User: The target is a response regulator transcription factor from unclassified Roseateles.

Target sequence: MTHGASPFTAREGDILDAIAHGLSCREIGAALGISESTVRKHRSNMLAKVGAHNAAGLVVVARLRGWLRQPQGPPGRSSALRA

Starting antibody Fv, heavy (HC) and light (LC) chains each numbered sequentially: VH: QVQLQESGPGLVKPSETLSLTCTVSGGSISSRSYSWGWIRQPPGKGLEWIGSILKSIYPTYNPSLKSRVTISVDTSKNQFSLKMNSMTAADTAVYYCARLDIYISLDDDSQVSPYIEYWGQGTLVTVSS VL: QSALTQPPSVSGAPGQRVAISCTGSSANIGGGVPVHWYQQLPRTAPKLLIYGNSNRPSGVPDRFSGSQSGTSASLVITGLQPEDEADYFCQSQETGSSYLVFGTGTKVTVL

Here is the predicted structure of the unmutated complex.
Amino acid sequence: MTHGASPFTAREGDILDAIAHGLSCREIGAALGISESTVRKHRSNMLAKVGAHNAAGLVVVARLRGWLRQPQGPPGRSSALRA
Amino acid sequence: QVQLQESGPGLVKPSETLSLTCTVSGGSISSRSYSWGWIRQPPGKGLEWIGSILKSIYPTYNPSLKSRVTISVDTSKNQFSLKMNSMTAADTAVYYCARLDIYISLDDDSQVSPYIEYWGQGTLVTVSS
Amino acid sequence: QSALTQPPSVSGAPGQRVAISCTGSSANIGGGVPVHWYQQLPRTAPKLLIYGNSNRPSGVPDRFSGSQSGTSASLVITGLQPEDEADYFCQSQETGSSYLVFGTGTKVTVL
């Protein structure tokens, strides 16, 4: 049983990791040697692929689908997506 | 348990370059899940974030220090390092390495928010002739 | 450049309640960026106390609580103990960047 392969390209996967750590599109572009607008286009496409509205939503979906590490259960309430 | 240990000289002459290393044990520096940071604290003063690095390819730096700071990763040694040029007396501080994790709230306005999960013990660096 | 503002000190007798404010702006706390708190006991490294405004990591007593409203956050210590005498720092970040911003720090004194 697979958790579904990631829908992201290799470049999108690298960008996902940076978004998950709070980097801006400008910071990502500088690190990857591409324009900020190019990073924004990648982010927009990634958001659309999973139906997320912002970086936080993208990261939450990616964690739930196993494309990123799911944090260990919080001492508080980080697993609110569980009904 | 992840443990972080700073190492490097405790004394640096003015205008010279500080070089510190953080050795990580109980976890991998190559993890996609964590970023790795440097924070400093002048004696009796507050905390200042110097910079962080993710996956050896995404360094980010405090804008006030960016022109003289480099953070890098040595995956073969499970270490990350801080290099700070042109040291002055104002740079005298305890330097901490750190592992950062990410918090996300589930509300509509939430942001991805790094926090410092584990701190090293710190190493005092004095800049003096 | 922009730090989060905390009172320099607060004090209380054992068993009392103290509160520490952390005041930012629309560029950080007011923009929805969560606040984290660190405790620094004398001559030690800081340690995580509260993350994500109000979450306690394992091992932090429930007498420590955090909250956020508007452009400010608050750390409350109830049932103040002598071992709570320490420096406390809040931390957030500037919206739209990975730049971390610390508060100015508050010394808690137990009378």

Expert: Every structure and outcome here comes from computational prediction, with nothing measured in an assay.

User: State whether HC S110Y with HC E117D is favourable or unfavourable for binding.

Expert: Neither; it looks neutral in the prediction. HC Y110 packs on target A56, which serine only grazed, and HC D117 picks up target P75. But the pose shifts, and HC Y34 and D101 lose target R69, perhaps cancelling those gains. The starting sequence remains the working design.

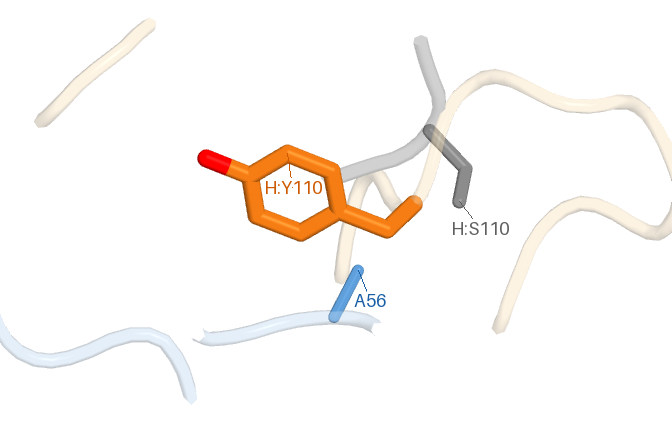
HC S110Y beside target A56, with the old side chain gray, the new one orange and target residues blue. These views use one predicted model apiece and draw its polar contacts as dashes; the text counts only contacts that most of the models share.

User: Can I order HC R32S with HC I57R without worrying about losing binding?

Expert: No, predicted binding drops sharply. HC R32 made a salt bridge with target D17 and hydrogen bonds to target H21 and W67, while HC I57 only brushed target A31. Serine cannot replace that charge, but the variant has no reliable pose to show which change matters.

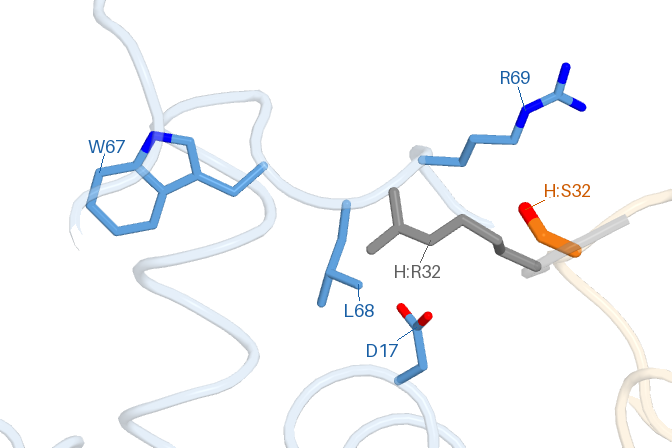
HC R32S near target D17, W67, L68 and R69.

User: Consider HC R32S with HC T60I. Does it raise, lower, or preserve binding?

Expert: It lowers predicted binding. HC I60 keeps threonine's contact with target L23 and adds target E27, but HC S32 hardly reaches target D17 or H21. The lost salt bridge plausibly outweighs the extra packing.

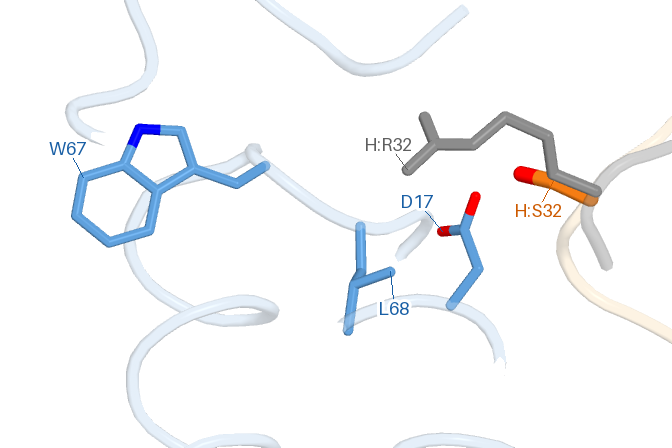
HC R32S near target D17, W67 and L68.

User: What's the binding outcome of HC R32S with HC I104E?

Expert: A predicted reduction. HC E104 trades isoleucine's packing on target A56 and V59 for a salt bridge with target R63 and contact with target P71. HC S32 retains only a backbone hydrogen bond to target H21. With R32S again present, I104E cannot be judged alone.

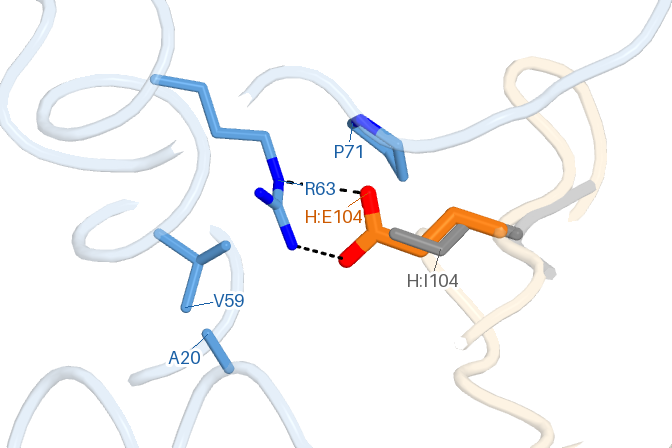
HC I104E near target A20, V59, R63 and P71, with the old binder laid onto the new pose.

User: Is HC Y58W with LC Y51S favourable or unfavourable?

Expert: Unfavourable, by prediction. HC Y58 lies against target A18, L23, I28, A31 and L32 and hydrogen-bonds to the backbone of target D14. Tryptophan keeps the packing without that bond, and LC S51 gives up target P75. The pose shifts, also costing HC K55 its salt bridge with target D14. Either change could be responsible.

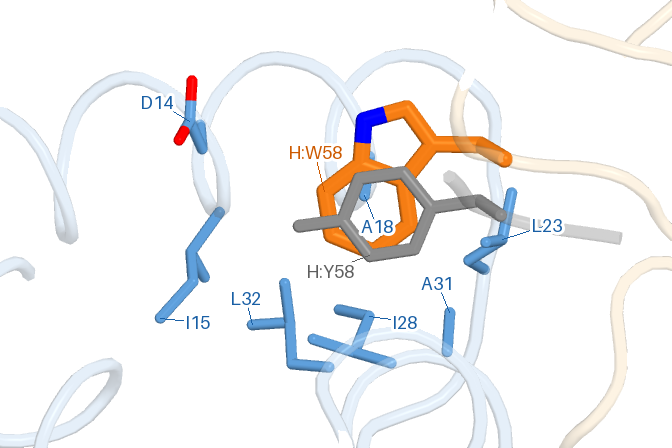
HC Y58W among target D14, A18, L23, I28, A31 and L32.

User: Can I order HC I104E with HC S110Y without losing binding?

Expert: Yes, binding is predicted to improve. In a shifted pose, HC E104 leaves target A56 and V59 for a salt bridge with target R63 and a backbone hydrogen bond with target G76. HC Y110, far larger than serine, covers target A55, A56 and V59. The changes look complementary, with the ring taking over the hydrophobic patch that glutamate vacates. This becomes the working design.

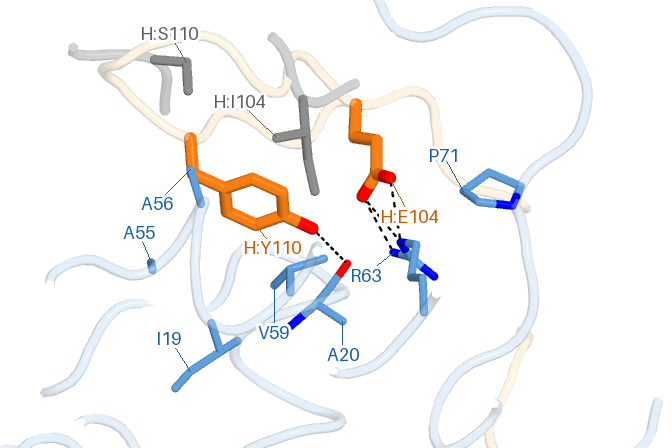
HC I104E and S110Y near target A55, A56, V59, R63 and P71.

User: Does HC Y58L with HC I102V raise, lower, or preserve binding?

Expert: It preserves predicted binding. HC L58 loses the hydrogen bond to target D14 but still packs on target A18, L23 and L32. HC V102 keeps target H21 and drops target P71. Nearby, HC L54 and P59 gain contacts that may compensate. Neither change is carried forward.

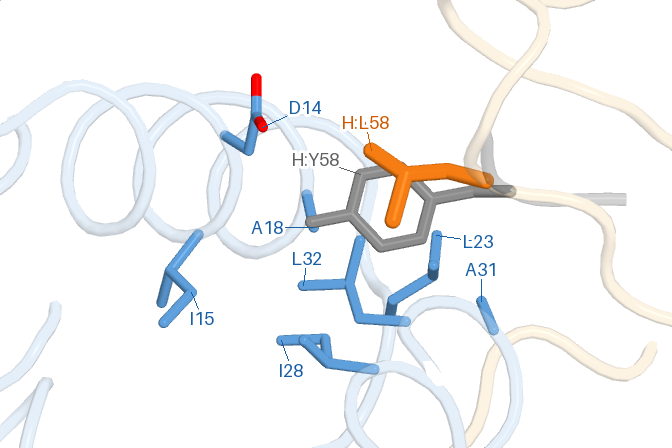
HC Y58L among target D14, A18, L23, I28, A31 and L32.

User: What's the binding outcome of HC D101Q with HC V112Y?

Expert: A large predicted reduction, with no dependable pose. HC D101 formed a salt bridge with target R69, which neutral glutamine cannot do. HC V112 sat against target A20, H21 and G22, where tyrosine may be too bulky.

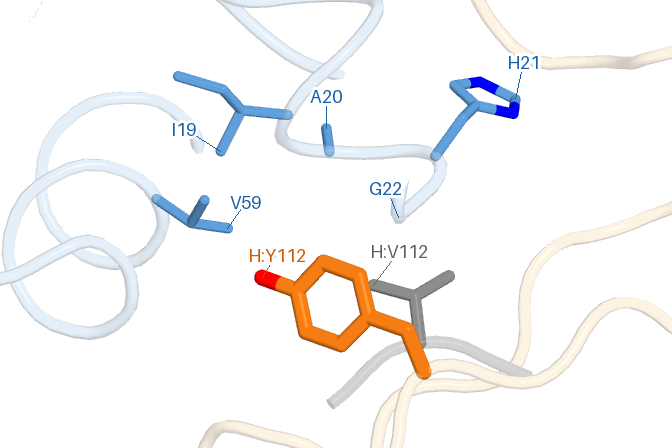
HC V112Y near target A20, H21 and G22, with the variant laid onto the earlier pose.

User: State whether HC Y34M with HC I57F is favourable or unfavourable.

Expert: Strongly unfavourable in the prediction. HC Y34 packed on target R69, and HC I57 on target D14. Methionine removes a ring beside arginine, and phenylalanine adds bulk beside aspartate, but the model cannot place this variant with confidence, so the cause stays open.

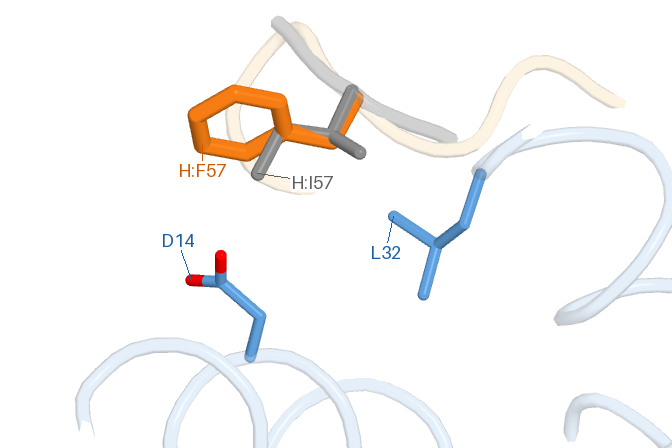
HC I57F near target D14 and L32, with the variant laid onto the earlier pose.

User: Can I order HC S35L with LC L100P without losing binding?

Expert: No, binding is expected to fall steeply. HC L35 packs on target H21, which serine only skimmed, but the pose moves and HC R32 loses its bonds to target D17 and H21. LC position 100 has no stable target contact with either residue. Leucine may displace its neighbours, or proline may distort the LC loop.

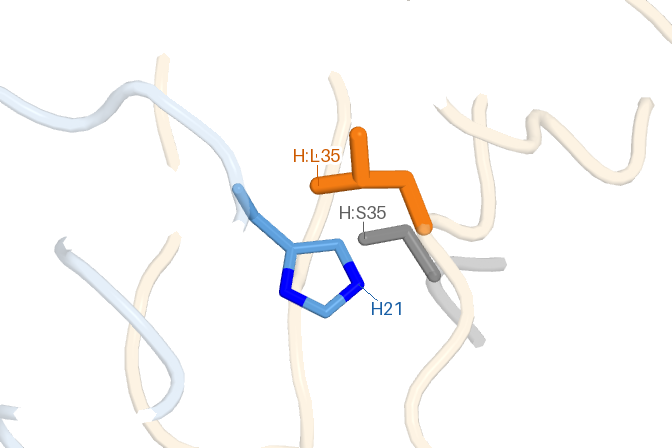
HC S35L beside target H21.

User: Consider HC D101T with HC D107V. Is binding raised, lowered, or preserved?

Expert: Lowered, the model predicts. HC T101 exchanges the salt bridge with target R69 for a hydrogen bond to the backbone of target Q72. HC V107 loses aspartate's contacts with target R77, S78 and L81. In the shifted pose, HC S33 and Y34 also leave target R69. Removing acids probably suits this arginine-rich stretch poorly.

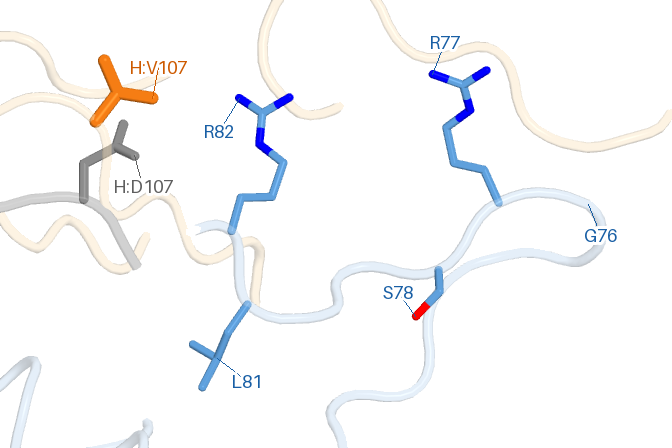
HC D107V near target G76, R77, S78, L81 and R82.

User: What's the binding outcome of HC S33D with HC Y58I?

Expert: A large predicted reduction, and no trustworthy pose. HC S33 hydrogen-bonded to target H21 and R69. Aspartate might pair with that arginine, but could also be repelled by target D17. At HC 58, branched isoleucine may fit the hydrophobic patch around target L23 less well than tyrosine or leucine.

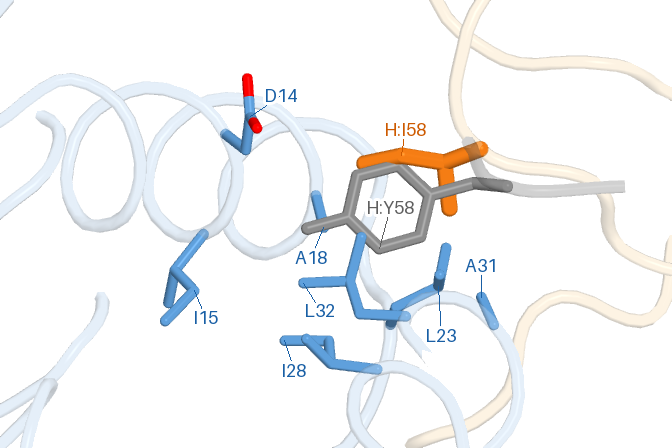
HC Y58I among target D14, A18, L23, I28, A31 and L32.

User: Is HC R32D with HC Y58H favourable or unfavourable?

Expert: Predicted to be unfavourable. HC D32 loses arginine's contacts and puts a negative charge where target D17 had a positive partner. HC H58 keeps the hydrogen bond to target D14 and much of the packing, though not on target I28. The charge reversal is the likelier cause, but it is not isolated.

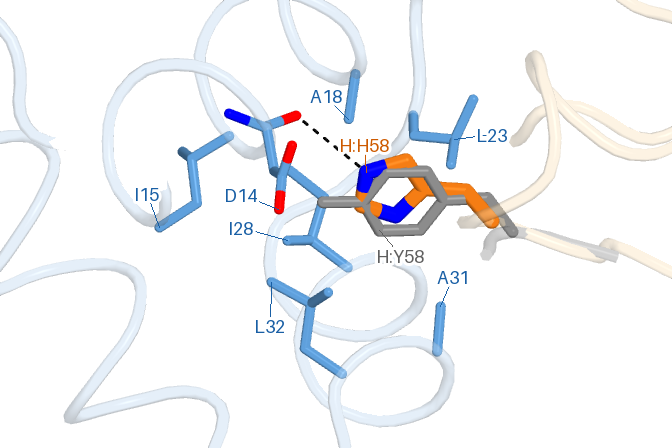
HC Y58H among target D14, A18, L23, I28, A31 and L32.

User: Can I order HC Y34D with LC Y99F without losing binding?

Expert: No, predicted binding drops heavily, and no clear pose emerges. HC Y34 lay against target R69, while LC Y99 only grazed target E27. Aspartate offers arginine an opposite charge, but the ring may matter more, perhaps by supporting the binder's own loops.

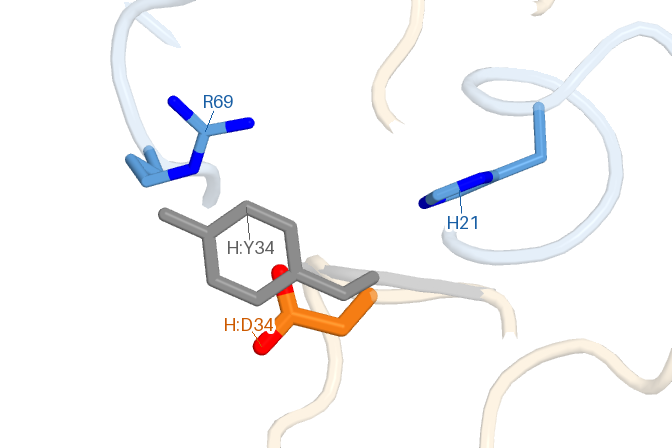
HC Y34D near target H21 and R69, with the variant laid onto the earlier pose.

User: Does HC Y58I with HC Y103H raise, lower, or preserve binding?

Expert: It greatly lowers predicted binding, and the binder docks differently. Of tyrosine's broad footprint, HC I58 retains only target L23. HC Y103 packed on and hydrogen-bonded to target G76, whereas histidine makes a backbone hydrogen bond to target R26. Both variants with Y58I fare badly, which casts suspicion on it without isolating it.

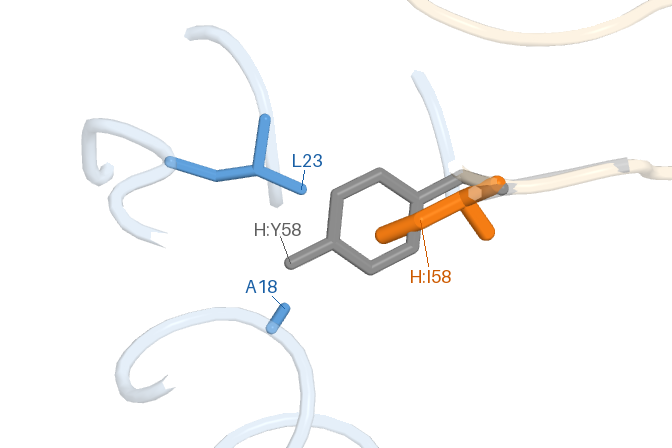
HC Y58I near target A18 and L23, with the old binder laid onto the new pose.

User: What's the binding outcome of HC I29V with HC E117D?

Expert: A predicted improvement, making this the working design. HC position 29 has no lasting target contact before or after. HC D117 packs on target P75, whereas glutamate only brushed target Q72. As the pose shifts, HC Y115 and Y118 meet target P74 and P75, and LC Q39 hydrogen-bonds to target R77, though HC Y34 and Y103 lose contacts. The shorter acid may let the target's tail settle closer, but E117D was part of a neutral pair earlier, so I29V or the background may matter too.

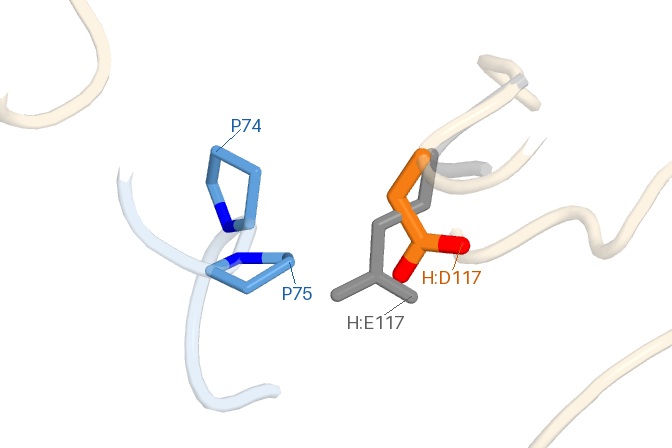
HC E117D near target P74 and P75, with the old binder laid onto the new pose.

User: State whether HC R32S with HC I102S is favourable or unfavourable.

Expert: Very unfavourable in the prediction, with no convincing pose. HC R32 bonded to target D17 and W67, and HC I102 packed on target H21 and P71. The serines remove both a charge and a hydrophobic surface, probably weakening neighbouring anchors together.

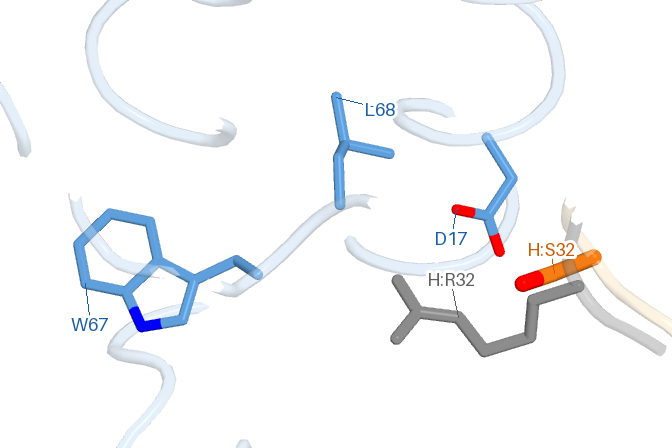
HC R32S near target D17, W67 and L68.

User: Can I order HC T60I with HC P114H without losing binding?

Expert: No, expect a large drop, with no reliable pose. HC T60 made only glancing contact with target L23, and HC P114 had no stable contact, so the contacts do not explain this. Proline may hold the long third HC loop in shape.

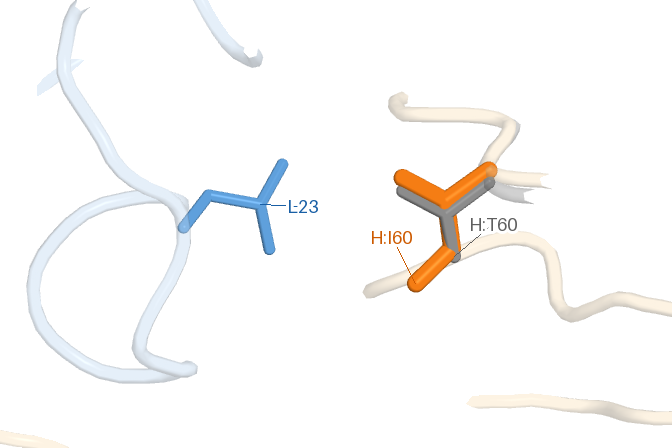
HC T60I beside target L23, with the variant laid onto the earlier pose.

User: Which design comes out best, and what does this target want?

Expert: The best carries HC I29V, I104E, S110Y and E117D. Its predicted binding is far better than the start's, with moderate confidence in the interface.

Its sequence: VH: QVQLQESGPGLVKPSETLSLTCTVSGGSVSSRSYSWGWIRQPPGKGLEWIGSILKSIYPTYNPSLKSRVTISVDTSKNQFSLKMNSMTAADTAVYYCARLDIYESLDDDYQVSPYIDYWGQGTLVTVSS VL: QSALTQPPSVSGAPGQRVAISCTGSSANIGGGVPVHWYQQLPRTAPKLLIYGNSNRPSGVPDRFSGSQSGTSASLVITGLQPEDEADYFCQSQETGSSYLVFGTGTKVTVL

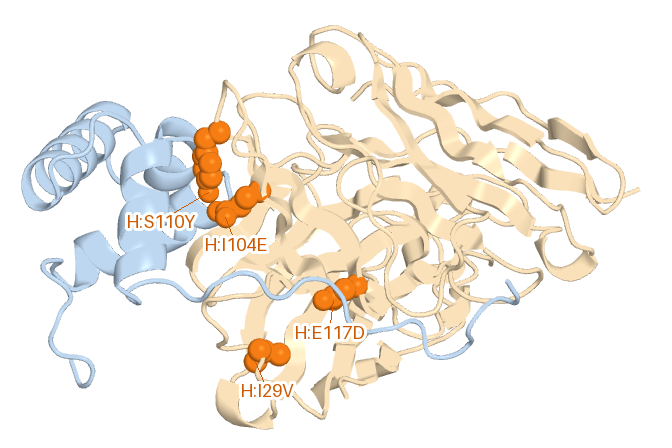
The final complex, with the target pale blue, the binder pale orange and side chains that differ from the start as orange spheres.

The predictions favour positive side chains facing target D14 and D17, supplied by HC R32 and K55; every variant replacing HC R32 fares worse. They favour acids at HC 101 and 104, facing target R69 and R63, with the latter accompanied by HC Y110 covering target A56 and V59.

HC 58 suits a side chain that fills the hydrophobic patch around target A18, L23 and L32: tyrosine, or leucine in the pairing tried. Modest hydrophobic residues at HC 102 and 112 sit against target H21. HC Y115, D117, Y118 and the LC meet the target's tail from P74 onward, although that looks flexible and its contacts deserve more caution.

The predictions argue against removing those charges, putting isoleucine at HC 58, adding bulk at HC 35 or 112, or replacing HC Y34 or P114. Every change came paired with another, so these are cautions about combinations, with no single substitution judged alone.